Interviewer: The target is bacterial elongation factor P: MASNVRKGNVIEKDGKLYIVLTAENIHPGKGTPVTQLEMRRISDGTKINERYKTTDSLEKAFIEYQTYTYLYQDGDHYVFMQPETFDQVHVGSDIVGDMAPYLIENMEVRLATYNTAPISLEIPARATFEIVDTEAVIKGQTSSGSFKPAMLSNGVRTMVPTHITTGTRIVVLTEDGSYVERAKD

The starting design is a 65-residue minibinder: QPPPLSIDEIIEKVRDMLREIIRNAFEAARSGGGDSEAARRAFEKAQKLLIAMLRILLKRLRREQ

Co-folded model of the target and the binder:
Amino acid sequence: MASNVRKGNVIEKDGKLYIVLTAENIHPGKGTPVTQLEMRRISDGTKINERYKTTDSLEKAFIEYQTYTYLYQDGDHYVFMQPETFDQVHVGSDIVGDMAPYLIENMEVRLATYNTAPISLEIPARATFEIVDTEAVIKGQTSSGSFKPAMLSNGVRTMVPTHITTGTRIVVLTEDGSYVERAKD
Amino acid sequence: QPPPLSIDEIIEKVRDMLREIIRNAFEAARSGGGDSEAARRAFEKAQKLLIAMLRILLKRLRREQ
């Protein structure tokens, strides 16, 4: 029943999943009681507002969150393994999206599934990559406040301090590839 | 919620996978290397899976010792 839906519930509607942001049951003095939902579509982040009769049937989705280990890419799919059961799951590039270049073999990730189907992926906020190309160190310049273009081993372009050389391993944000620090290995 | 595999169950899976990898490598070599690129890619995927399983097994063994 729509009146039982709460903030944080996930519902399935027209083959899509929505997370409930707000839920309000309205009982006017005249007219039919309604449930007002503000929701966000998980697939693309679109916000919608829907109104239902409080007695309308809504399908609550049971979302399972688990840690997986990244194995490899297989065509346009990415293969992960559940570390406790060794079950494998294939996740499409539509779900992986811009996270793809930051996936590293054996990386632990969080995977959300509905009826065993992957719906979203979360990777660590930081990852380590090697600089494969950048300009030589400039003599006589201080490194403070100065940055230069560099190419990471995963093909991502970023900006690094001027003292960083090709072959250096650096930590970057997986959100956008921005430089954090030199790797401590 | 399926339970985690026991150490013995993990060892058995690793052993079975090793046997399969070795068998597939021998079959590819003996058949005259039919589609060698596809065979190489399949071997690489199996190797990565095996390494991931071994890393998990070693981590479990260290924790339980």

Where do they meet?

Designer: On target strands carrying L71, Y72, D74, M81, F86, Q88, N106 and E108, and loops carrying P83, E84, T85 and E105. The binder faces them with its opening loop and two helices. Every structure and effect described here is computed rather than measured.

Interviewer: Characterise the first round, A52G with M53R.

Designer: Predicted binding is greatly impaired. In the binder's second helix, A52 grazes target L71, M81 and N106, while M53 rests on M81 and F86. The variant has no reliable pose. A charge against that greasy patch could be responsible, as could glycine loosening the helix.

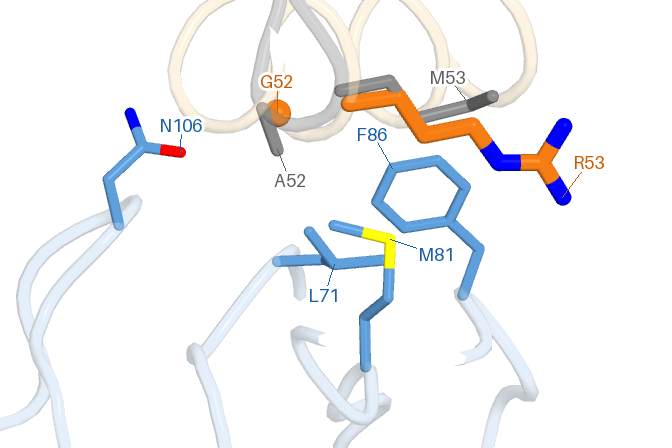
M53R and A52G near target L71, M81, F86 and N106, with old side chains gray, new ones orange and target residues blue. Only one of the repeated predictions is pictured each time, with dashes for its possible hydrogen bonds; some don't hold up in repeat predictions, and the text doesn't count them.

Interviewer: Is K45M with K59L bad news?

Designer: Yes, modelled binding suffers. Both second-helix lysines form salt bridges, K45 with target D74 and K59 with E108. M45 still lies against Y72 and D74 but cannot pair charges, and L59 makes no lasting contact. Losing those bridges probably explains the drop.

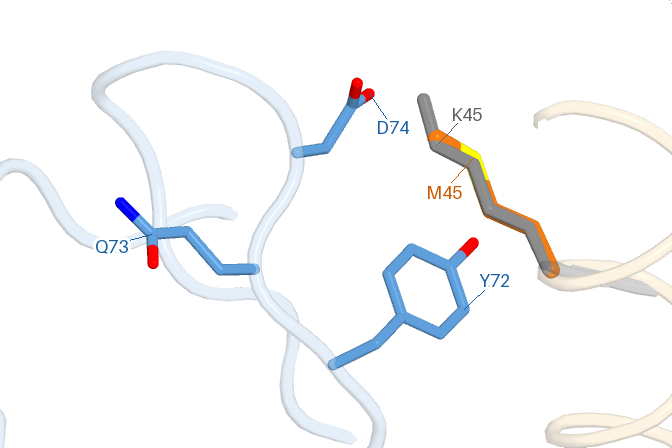
K45M beside target Y72, Q73 and D74.

Interviewer: Rank I10L with R60K against the parent sequence.

Designer: The variant is predicted to be far stronger, and becomes the parent sequence. In the first helix, I10 touches target F86, whereas L10 reaches T85 too. K60, in the second helix, keeps arginine's bridge to E84. Leucine's shape may fit better, though neither mutation appears alone.

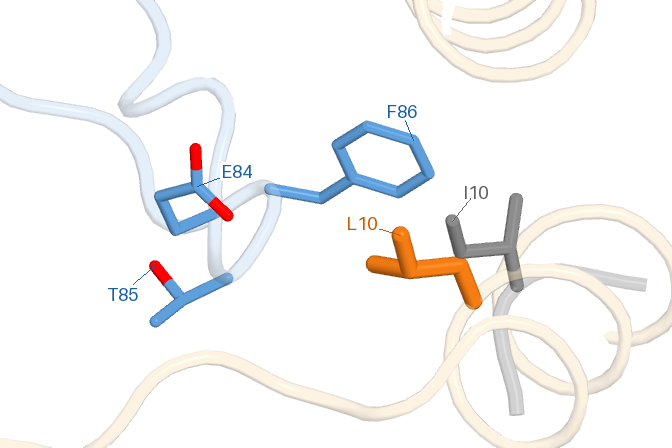
I10L beside target E84, T85 and F86.

Interviewer: Should P4K with M53I bind worse?

Designer: Yes, it is expected to be far worse. P4, in the binder's opening loop, leans on target E84; K4 finds no stable partner, and neighbouring L5 loses its backbone hydrogen bond to E84. I53 touches M81 as well as F86, and binder M17 gains contact with F86, apparently without compensating. Proline's rigidity may help position the loop.

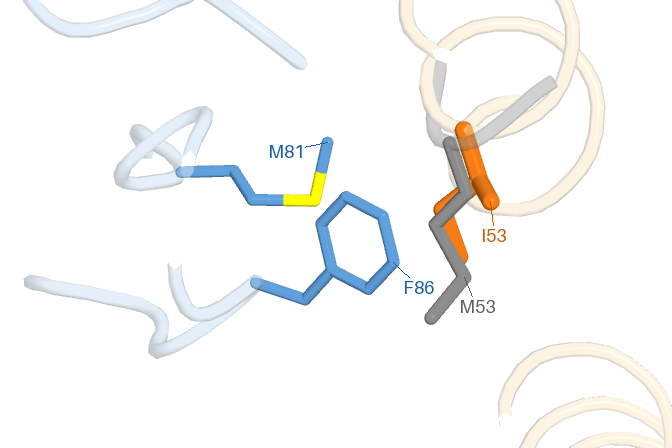
M53I beside target M81 and F86.

Interviewer: Say we introduce L5M and M53R. Gain, loss or no real change?

Designer: A large predicted loss. Binder L5 bonds to the backbone of target E84 and touches T85, and M53 covers F86, but the variant cannot be placed with confidence. Both variants containing M53R behave this way, which casts suspicion on the arginine without clearing its partners.

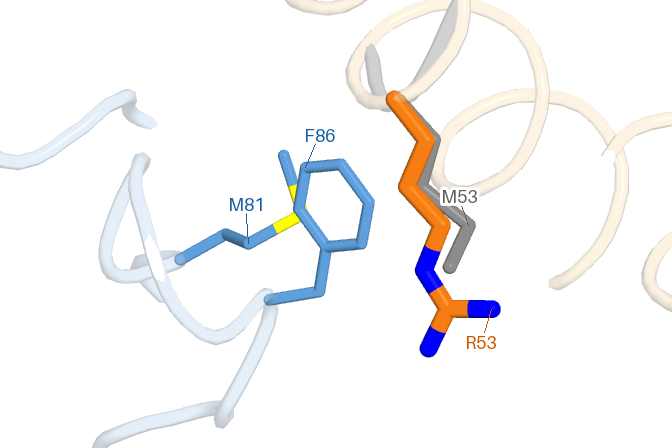
M53R beside target M81 and F86.

Interviewer: How would you describe Q1S with K48V?

Designer: Predicted binding is essentially unchanged, so the parent sequence stays. At the binder's tip, Q1 rests on target E64, while S1 hydrogen-bonds to E64 and Q66. In the second helix, V48 gives up lysine's salt bridge to E105 but still touches E105 and Y72, and adds L71. Either that bridge matters little or the new contacts offset it.

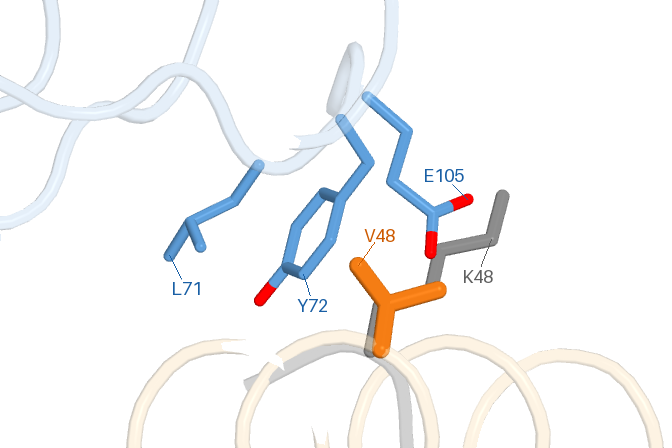
K48V beside target L71, Y72 and E105.

Interviewer: Does V14G with K59R spell trouble?

Designer: No, modelled binding rises, and this becomes the parent sequence. Position 14, in the first helix, only brushes target F86 before and after, and R59 keeps the bridge to E108. Nearby, binder K13 gains a hydrogen bond to the T85 backbone and M17 settles on F86 and Q88, while L49 leaves Q88. Removing valine may let the first helix sit closer, but arginine could also contribute.

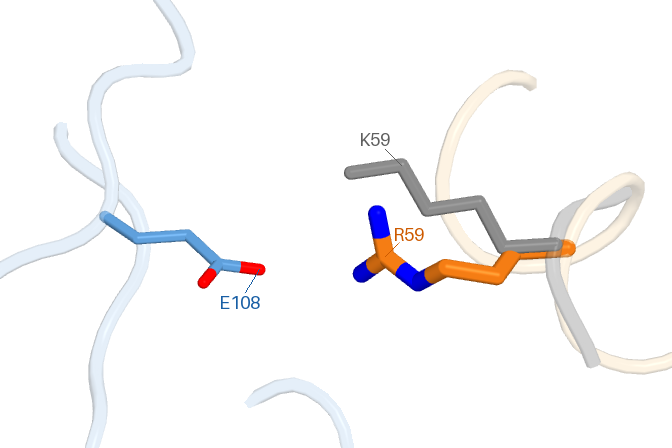
K59R beside target E108.

Interviewer: Which is stronger, the parent sequence or M17R with K60R?

Designer: The parent sequence, by prediction. In the first helix, R17 trades methionine's packing against target F86 and Q88 for a salt bridge with D87. R60 still pairs with E84, and binder R63 joins it. The extra bridges seem not to repay the lost packing, although the return to arginine at 60 may itself cost something.

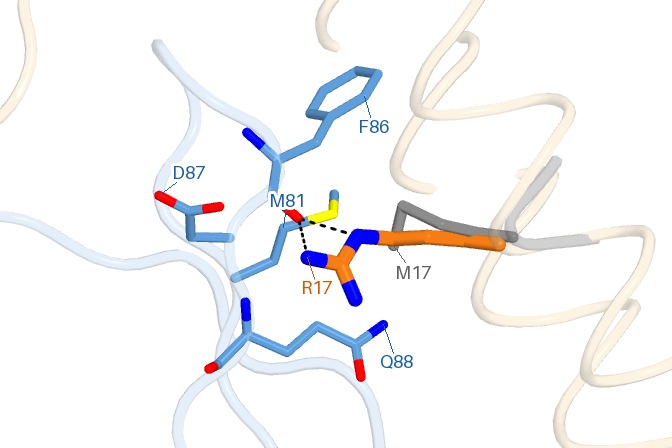
M17R among target M81, F86, D87 and Q88.

Interviewer: Would M17R with M53I weaken binding?

Designer: Yes, the predicted drop is large. R17 bridges to target D87 and this time retains F86, while I53 touches M81 and F86 as methionine does. Binder L10 gains E84 and L49 regains Q88, but P4 and L5 lose their hold on E84 and T85. That backbone bond from L5 disappears in both M53I variants, so a branched side chain at 53 may shift the whole binder.

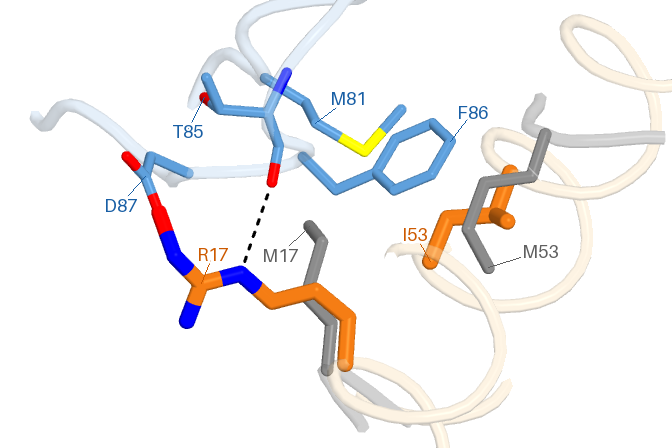
M17R and M53I near target M81, T85, F86 and D87, with the old binder laid onto the new pose.

Interviewer: Suppose we make L49F and R55D. Gain, loss or neither?

Designer: A large computed loss. In the second helix, L49 spans target L71 and M81, while F49 keeps only M81. R55 lies against N106, which D55 scarcely reaches. Binder K13 also loses F86, and M53 loses M81. The ring may be too bulky, and aspartate may be unwelcome near the acidic E105 and E108.

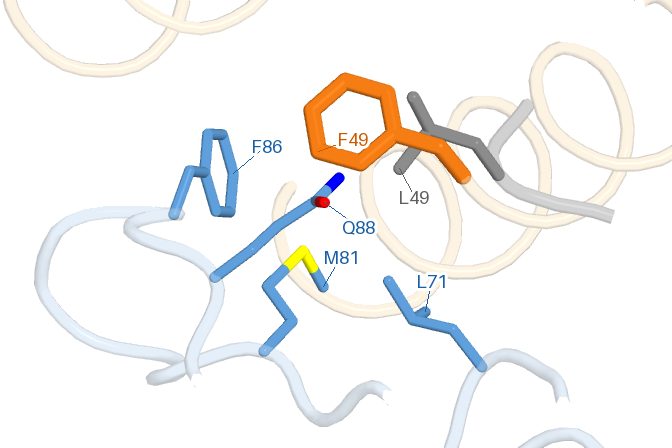
L49F among target L71, M81, F86 and Q88.

Interviewer: Characterise L5Y with L57Q.

Designer: Binding is predicted to be severely impaired. Binder L5 holds target E84 and T85, and L57, in the second helix, sits against F86. With no trustworthy pose for the variant, contacts cannot show why. Tyrosine might crowd the loop, or polar glutamine might spoil the nonpolar surroundings of F86.

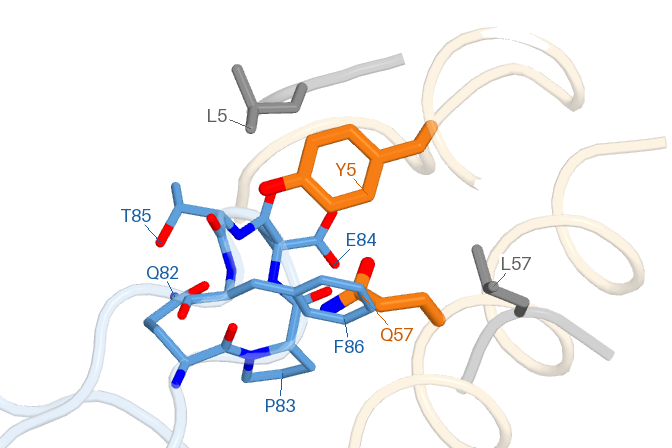
L5Y and L57Q near target residues Q82 to F86, with the variant laid onto the earlier design's pose.

Interviewer: Is P4Y with L10Q bad news?

Designer: Yes, modelled binding suffers badly. Y4 hardly meets target E84, where proline packs. Q10 hydrogen-bonds to the backbone of P83 and E84 and touches E84 and F86, but gives up leucine's contact with T85. Binder L5 also leaves T85, and its bond to E84 is no longer backbone to backbone, while K13 loses F86. The new polar contacts appear to come with a poorer fit.

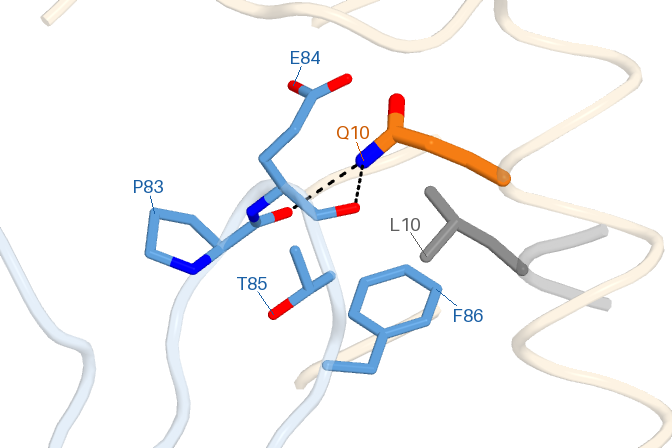
L10Q beside target P83, E84, T85 and F86.

Interviewer: Rank P3V with L10F against the parent sequence.

Designer: The parent sequence is predicted to bind far more strongly. Binder position 3 is marginal, skimming target T85 as proline and E84 as valine. F10 keeps F86 but loses T85. L5 loses both its backbone bond and T85, and M17 leaves Q88. The larger ring may push the loop away, or losing proline may loosen it.

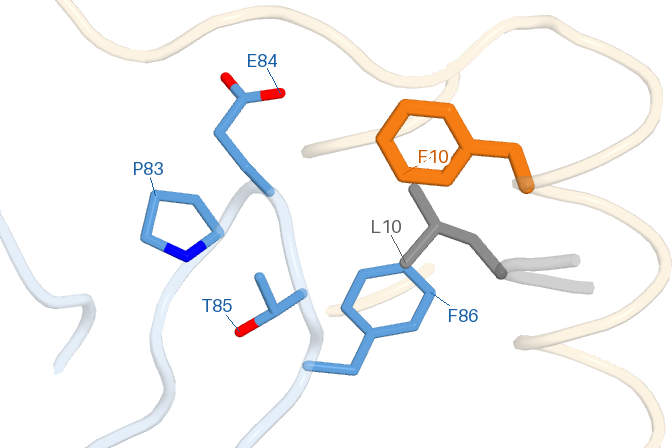
L10F beside target P83, E84, T85 and F86.

Interviewer: Should Q1E with L10V bind worse?

Designer: Yes, far worse in the prediction. E1 loses glutamine's contact with target E64, plausibly through repulsion between like charges. V10 holds neither T85 nor F86, and binder P4 and L5 let go of the target too. Valine may simply be too short. Taken together, the variants at 10 suggest that shape matters as well as greasiness.

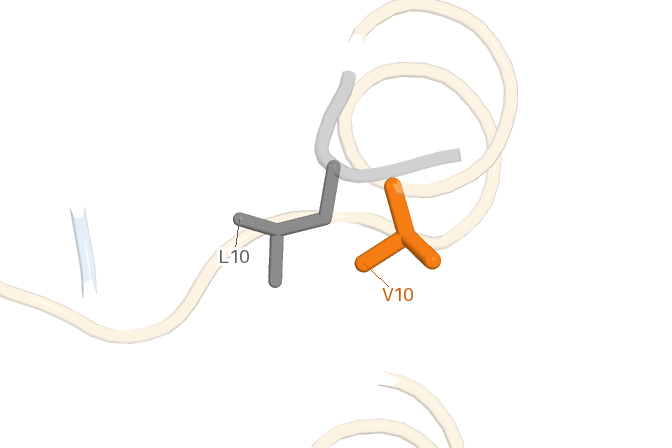
L10V, with the old binder laid onto the new pose and no target residue close enough to be drawn.

Interviewer: Say we introduce G14A and I56V. Gain, loss or no real change?

Designer: A predicted loss. A14 presses on target F86, which glycine only brushes, and V56, in the second helix, retains isoleucine's contacts with P83 and F86. Binder A52 gains M81, but L49 loses it and M17 loses Q88. Added bulk at 14 may displace the first helix, or the smaller valine may fill its space less well.

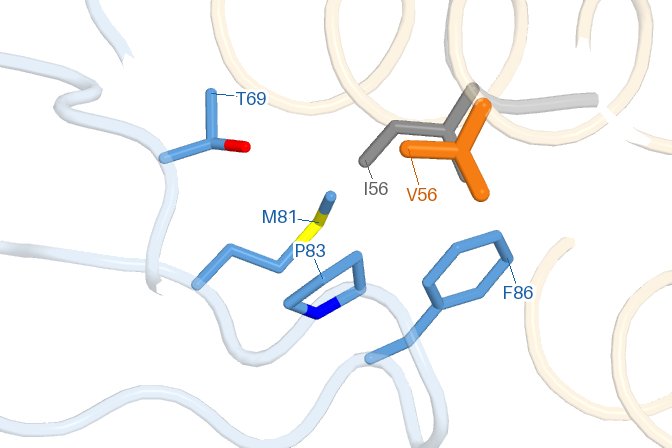
I56V among target T69, M81, P83 and F86.

Interviewer: Which design comes out best overall?

Designer: The one carrying I10L, V14G, K59R and R60K, with a confidently modelled interface and far better predicted binding than the start: QPPPLSIDELIEKGRDMLREIIRNAFEAARSGGGDSEAARRAFEKAQKLLIAMLRILLRKLRREQ

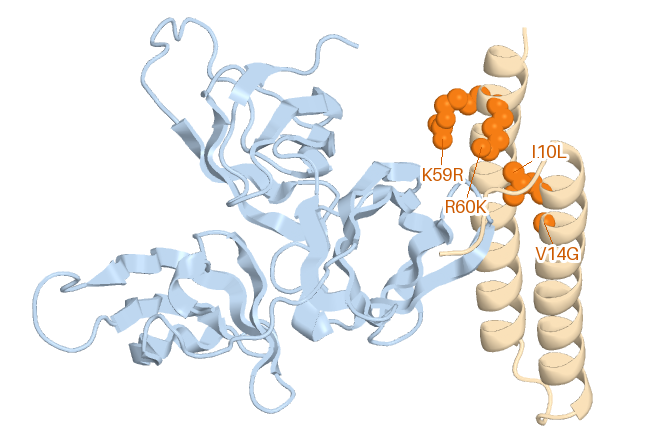
The final complex, with the target pale blue, the binder pale orange and side chains that differ from the start as orange spheres.

Interviewer: What does this target want from a binder?

Designer: The predictions favor a snug nonpolar cover over target F86, M81, L71 and P83. The binder supplies it with leucine at 10, 49 and 57, methionine at 17 and 53, and isoleucine at 56, with glycine at 14 perhaps making room. They also favor P4 and L5 lying along target E84 and T85 with the backbone hydrogen bond intact.

Around that centre, they favor positive side chains facing the target's acids: K13 at D87, K45 at D74, R59 at E108 and K60 at E84, plus R55 against N106. Position 48 looks more tolerant.

They disfavor arginine at 17 or 53, isoleucine at 53, rings at 10 or 49, a short or polar residue at 10, and acids near the target's acids. Because the mutations come in pairs, each individual preference remains an inference.